Researcher: The target is a WhiB-like iron-sulfur binding domain containing protein from an uncultured Caudovirales phage.

Target sequence: MTLRQIERKYIELQEAIRNNDGVQCAELPSVFFPNDEPDPESRQVMVDVAKQICNDCPVKLRCFDYALSAGMHGIWGGTTYEERQKLKASS

Starting nanobody, numbered sequentially: QVQLVESGGGLVQAGGSLRLSCAASGITVSDYVMAWYRQDPGKQRALVARIISESSIKYDDSVKGRFTISRDNAKNTVHLQMNSLKPEDTAVYYCNAFEVTTGEHYWGQGTQVTVSS

Predicted starting complex, target first:
Amino acid sequence: MTLRQIERKYIELQEAIRNNDGVQCAELPSVFFPNDEPDPESRQVMVDVAKQICNDCPVKLRCFDYALSAGMHGIWGGTTYEERQKLKASS
Amino acid sequence: QVQLVESGGGLVQAGGSLRLSCAASGITVSDYVMAWYRQDPGKQRALVARIISESSIKYDDSVKGRFTISRDNAKNTVHLQMNSLKPEDTAVYYCNAFEVTTGEHYWGQGTQVTVSS
């Protein structure tokens, strides 16, 4: 994946966010970075909450696509970094 | 309930074309990673083409330039245009929907493509 292809996906994601008047995850940013939480049970709760928020997000798939391509940490499109690494290895 | 129904397979001479269709119900195709897989007897299903969006499409190297995956959101369908077909393309082709949040895959029943030399 080239840097220009990744930049295009970022621009498309930002346009989609703007066209939907923002995203709900911006109101709860800390739950989208579970690896910053030292307690394992709290990390799982954060993942579950973030996935619920992302499940209803109108830009979910574009968000996932950008993060997969760009190697982002955190939860994007309802997926964890670890889940996206597994998807890259199997494709 | 999720249902994927493939159509458009059949017998075709080498060099010919086929257009596979996948009609989806119980999901909206624009919310899923949609793909076509193929299966040879005794082997695991292998990715042929995957579409996340019109700007995010992946093809197996053996089909690049010959096959085109596309999505019709209004009809809730996914297609595989198969051009310049070779005998090696003979397989059962499956439509797949992947829900990224849950990691679940949904499969159709498959459609046979047979390319004669």

Modeller: All structures and binding effects here are computed, so experiments might show something different.

Researcher: Take F to K at position 98 with T to I at position 101 in the binder. Which binds more strongly, this design or the starting reference?

Modeller: The reference, by a wide predicted margin. In CDR3, F98 rests against target L87, while T101 lies against target K51 and makes a backbone hydrogen bond to it. The variant cannot be placed reliably. Lysine seems a poor partner for leucine, but either replacement could be responsible.

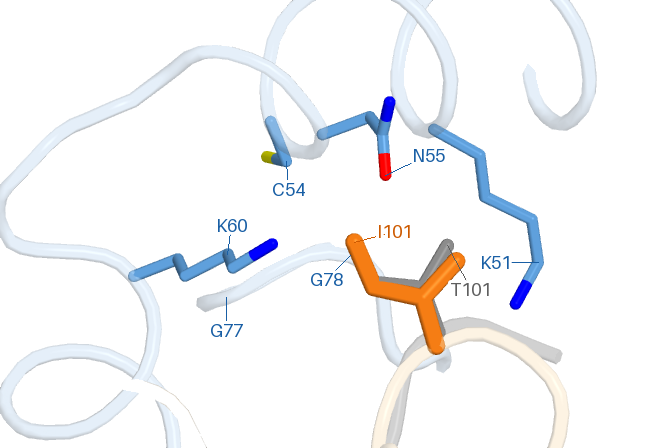
T to I at position 101 near target K51, N55 and K60, with the old side chain gray, the new one orange and target residues blue. In every panel, a dashed line is a polar contact in that particular model; the text counts only contacts that most of the models share.

Researcher: Does S to N at position 30 improve affinity?

Modeller: No, predicted affinity is steady. Either side chain at this CDR1 position only grazes target L61, so we keep serine.

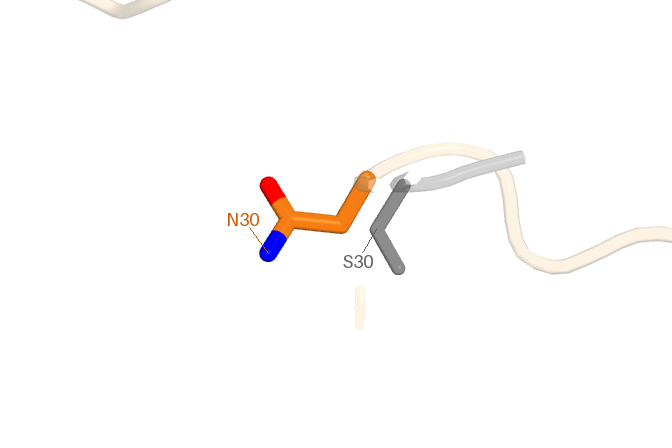
S to N at position 30, with no target residue close enough to draw.

Researcher: Does S to A at position 30 with V to F at position 33 tend to improve or spoil binding?

Modeller: It spoils predicted binding badly. Binder S30 skims target L61, and V33 skims L61 and F64. The variant has no dependable pose. A ring may not fit where valine sits, though that replacement isn't isolated.

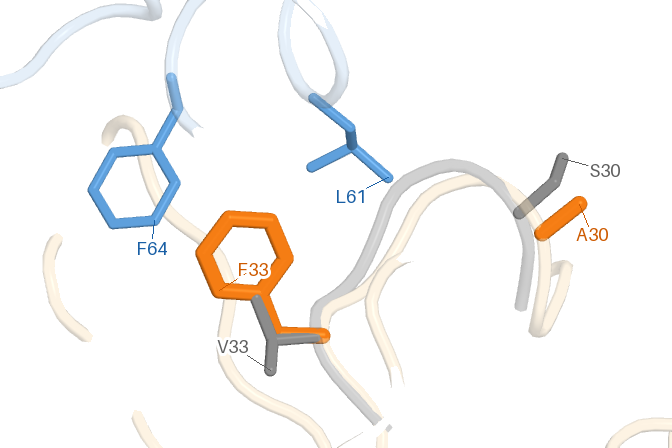
V to F at position 33 and S to A at position 30, with target L61 and F64.

Researcher: Rank S to E at position 56 plus T to H at position 101 against the reference.

Modeller: The reference is predicted to bind far more strongly. Binder S56, in CDR2, hydrogen-bonds to both K9 and D65 of the target, and T101 holds K51. The new contacts are uncertain. Glutamate might repel D65, or histidine might crowd K51.

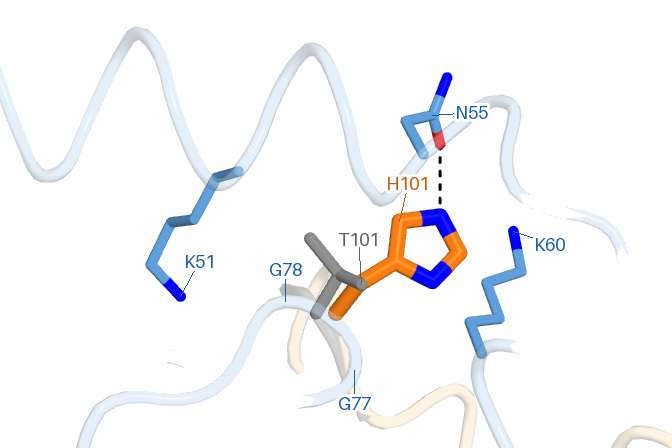
T to H at position 101, near target K51, N55 and K60.

Researcher: Is affinity improved by G to A at position 103?

Modeller: No, predicted affinity drops, and the binding pose becomes uncertain. Binder G103 has no consistent target contact, so contacts don't explain this. CDR3 may need glycine's backbone freedom.

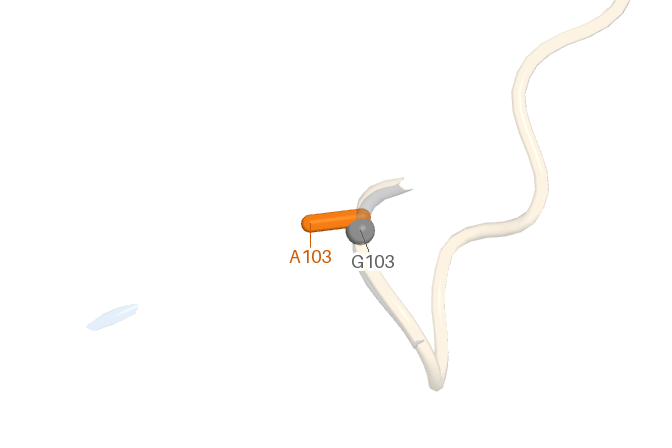
G to A at position 103, with no target residue within drawing range.

Researcher: Does I to F at position 52 with S to Y at position 56 help or hurt?

Modeller: It hurts predicted binding greatly. Binder I52 sits against target L61 and D65, and S56 bridges K9 and D65. No reliable pose emerges; two aromatic rings may overfill this part of CDR2.

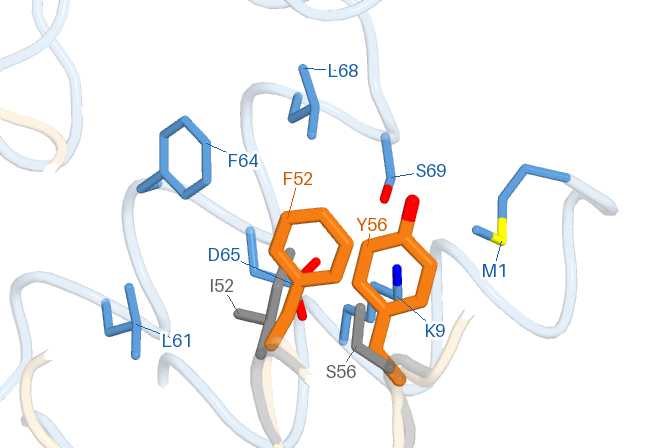
I to F at position 52 and S to Y at position 56, overlaid on the earlier pose near target K9, L61 and D65.

Researcher: Which is stronger, the reference or I to K at position 52 with T to R at position 101?

Modeller: The reference is expected to be much stronger, and the variant's placement is unresolved. Binder I52's contact with target L61 and T101's with K51 would both involve a positive side chain, plausibly unwelcome beside leucine and lysine alike.

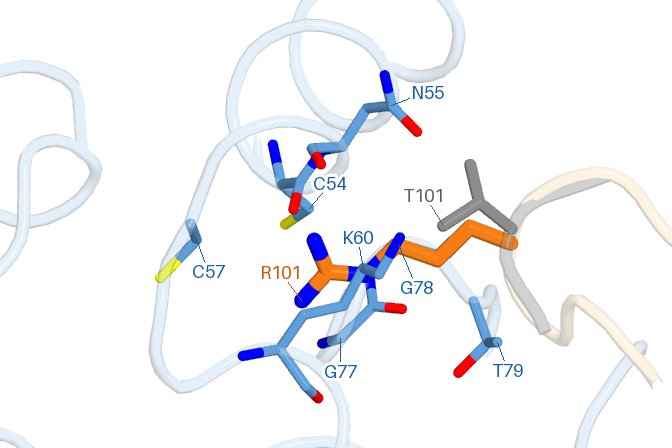
T to R at position 101, overlaid on the earlier pose near target N55, K60 and G77.

Researcher: Does F to W at position 98 raise affinity?

Modeller: No, computed affinity falls. Binder F98 meets target L87, but tryptophan yields no trustworthy pose. Both are aromatic, which suggests that size or shape matters here.

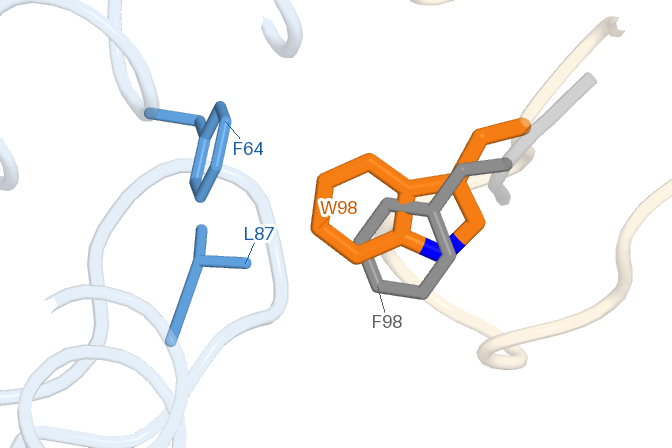
F to W at position 98, beside target F64 and L87.

Researcher: Does S to D at position 56 with K to Q at position 58 improve or spoil binding?

Modeller: The prediction is that it spoils it. Binder S56 hydrogen-bonds to target K9 and D65, and K58 to the backbone of target S91. With the variant's pose in doubt, I can't say which bonds survive.

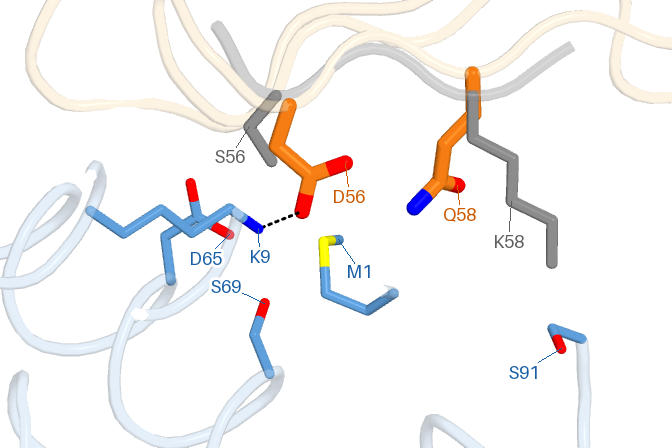
S to D at position 56 and K to Q at position 58, with target K9, D65 and S91.

Researcher: How does S to V at position 53 rank against the reference?

Modeller: The variant appears far stronger in the prediction and becomes the reference. Serine here in CDR2 hardly reaches target R62 and D65, whereas valine nestles against L61 and R62. Binder I52 shifts from target L61 to F64, and V100 adds K60 and L61. Valine probably fills a gap, covering the leucine and the arginine's nonpolar stem.

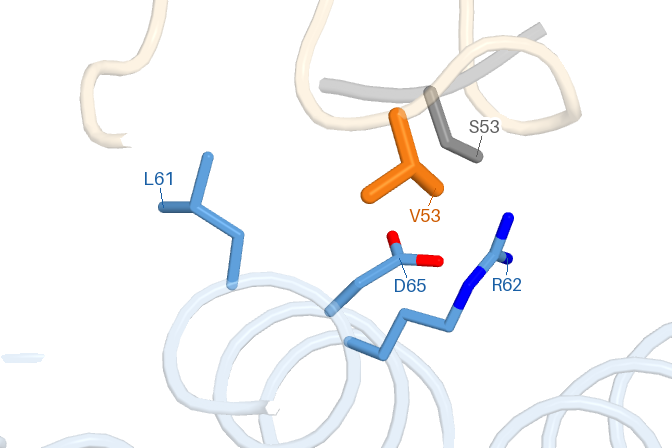
S to V at position 53, with target L61, R62 and D65.

Researcher: With V53 in place, does S to N at position 30 improve affinity?

Modeller: No, modelled affinity holds level. Both residues again just brush target L61, and the reference stands.

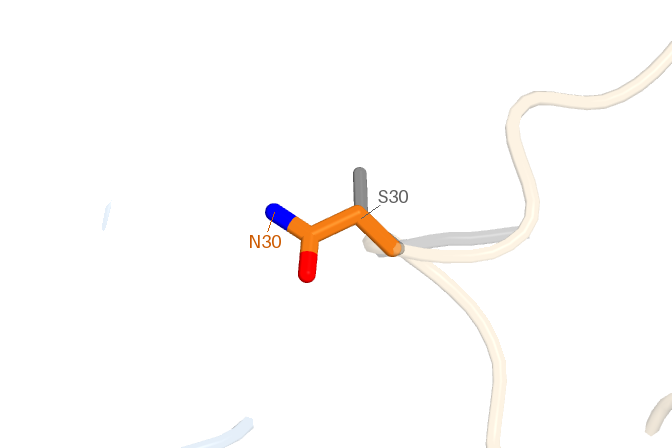
S to N at position 30, with no target residue near enough to show.

Researcher: Is D to G at position 31 with I to M at position 52 helpful or harmful?

Modeller: Very harmful to predicted binding. Binder D31 only skirts target K60 and L61, while I52 leans on F64 and D65. The variant has no convincing pose. Glycine could loosen CDR1, or methionine could lack isoleucine's branched fit.

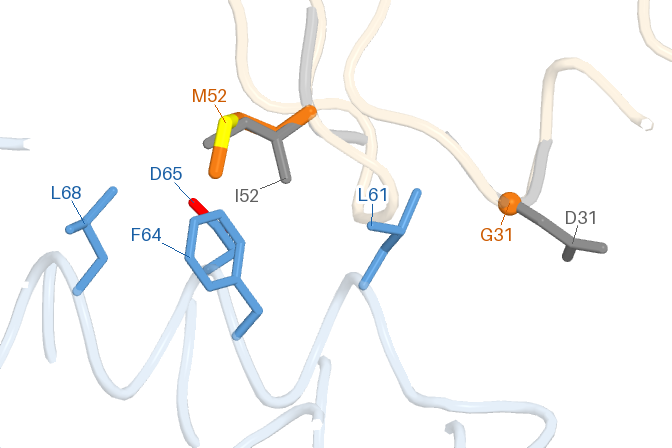
I to M at position 52 and D to G at position 31, overlaid on the earlier pose near target L61, F64 and D65.

Researcher: Rank S to N at position 30 plus S to Y at position 55 against the reference.

Modeller: The variant is predicted to be stronger, and both replacements carry forward. Binder S55 hydrogen-bonds to target E12; tyrosine instead lies against K9 and E12, and V53 gains D65. N30 still scarcely meets L61 and is neutral alone, so the gain likely comes from the ring covering those long side chains.

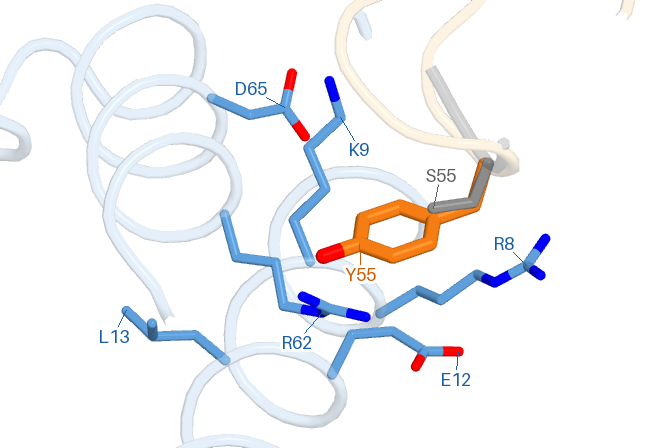
S to Y at position 55, with target R8, K9 and E12.

Researcher: Does V to G at position 53 improve affinity?

Modeller: No, predicted affinity drops sharply. Valine contacts target L61, R62 and D65; glycine keeps only a faint touch on L61. Binder Y55 loses K9 and E12, and S56 its bond to K9. Binder V33, L47 and I52 pick up target F64, S91 and L61 respectively, without compensating. Valine seems to seat the whole loop.

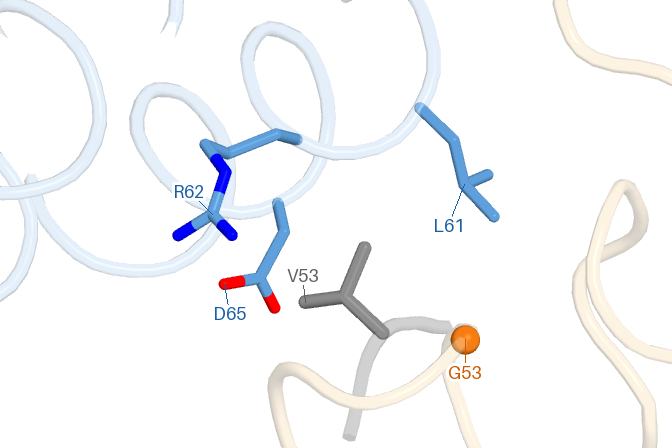
V to G at position 53, with target L61, R62 and D65.

Researcher: Does N to L at position 30 tend to improve or spoil binding?

Modeller: Neither, in the prediction. Leucine also stays at the fringe of target L61, so its hydrophobicity has little to cover. N30 remains.

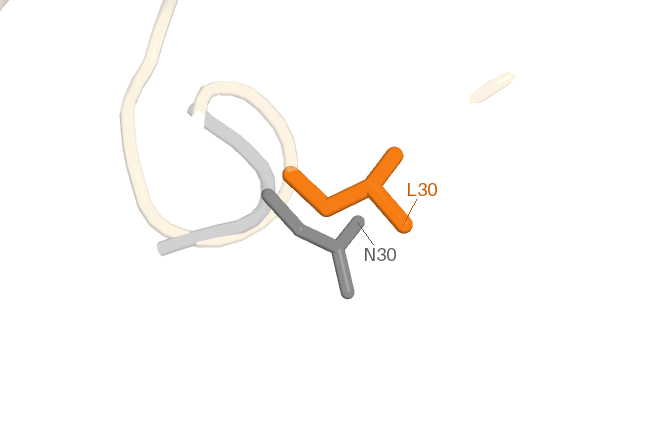
N to L at position 30, with no target residue in range.

Researcher: Which binds more strongly, the reference or Y to F at position 32 with V to N at position 53?

Modeller: The reference, by a large computed margin. Either ring at binder position 32 only grazes target L61. N53 trades valine's packing for a hydrogen bond to target D65, and binder E54 gains a salt bridge to R62, but I52 loses F64 and Y55 loses K9. Polar bonds seem a poor substitute for packing here, though F32 may contribute.

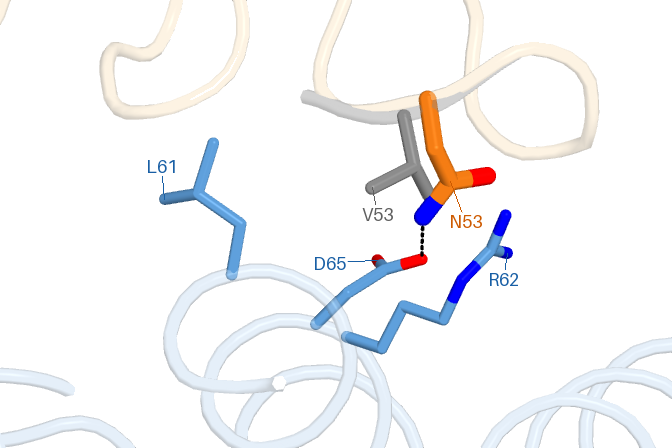
V to N at position 53, with target L61, R62 and D65.

Researcher: Does affinity improve with S to D at position 56 and V to W at position 100?

Modeller: No, predicted affinity falls steeply. Binder D56 replaces serine's hydrogen bonds with a salt bridge to target K9, but sits near the like-charged D65. W100 keeps valine's contacts with K60, L61, F64 and T79 and bonds to the backbone of G77, while binder T101 loses its backbone bond to K51. I52 and Y55 also gain target L61 and R8. Repulsion or a displaced CDR3 could outweigh these additions.

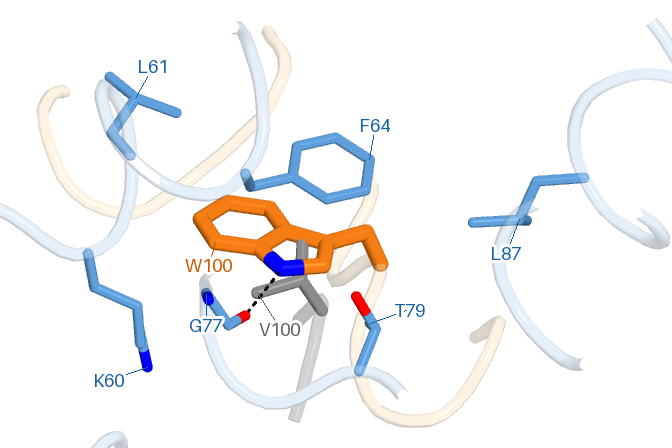
V to W at position 100, with target K60, L61, F64, G77 and T79.

Researcher: Does S to R at position 56 improve or spoil binding?

Modeller: It greatly spoils predicted binding. Arginine forms a salt bridge with target D65 and a hydrogen bond to S69, but approaches the positive K9, and binder I52 loses D65. Between opposite charges, either charge likely repels one neighbour, whereas serine's small hydroxyl can bond to both.

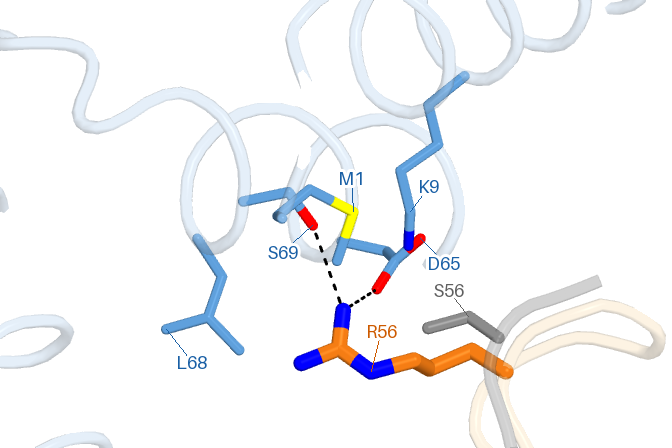
S to R at position 56, with target K9, D65 and S69.

Researcher: Which design is best overall?

Modeller: The one carrying N30, V53 and Y55. It is predicted to bind far better than the start, with a confidently modelled interface.

Final sequence: QVQLVESGGGLVQAGGSLRLSCAASGITVNDYVMAWYRQDPGKQRALVARIIVEYSIKYDDSVKGRFTISRDNAKNTVHLQMNSLKPEDTAVYYCNAFEVTTGEHYWGQGTQVTVSS

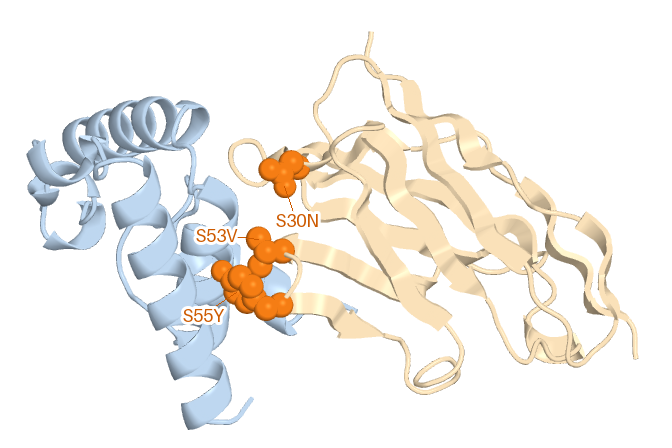
The final complex, target pale blue and binder pale orange, with side chains that differ from the start as orange spheres.

Researcher: What does this target want from a binder?

Modeller: The predictions favor close packing by CDR2 and CDR3. In CDR2, that means compact, branched hydrophobes, with I52 on target F64 and D65 and V53 on L61, R62 and D65, then an aromatic Y55 across K9 and E12, and a small, neutral S56 bonding to K9 and D65. In CDR3, F98 covers target L87, V100 meets K60, L61, F64 and T79, and T101 holds K51. Binder position 30 accepts serine, asparagine or leucine.

They disfavor charge at binder position 56, glycine or small polar residues at 53, tryptophan at 98 and alanine at 103. Replacements at 52, 100 and 101 fare poorly too, but only appear in pairs, so their individual costs are uncertain.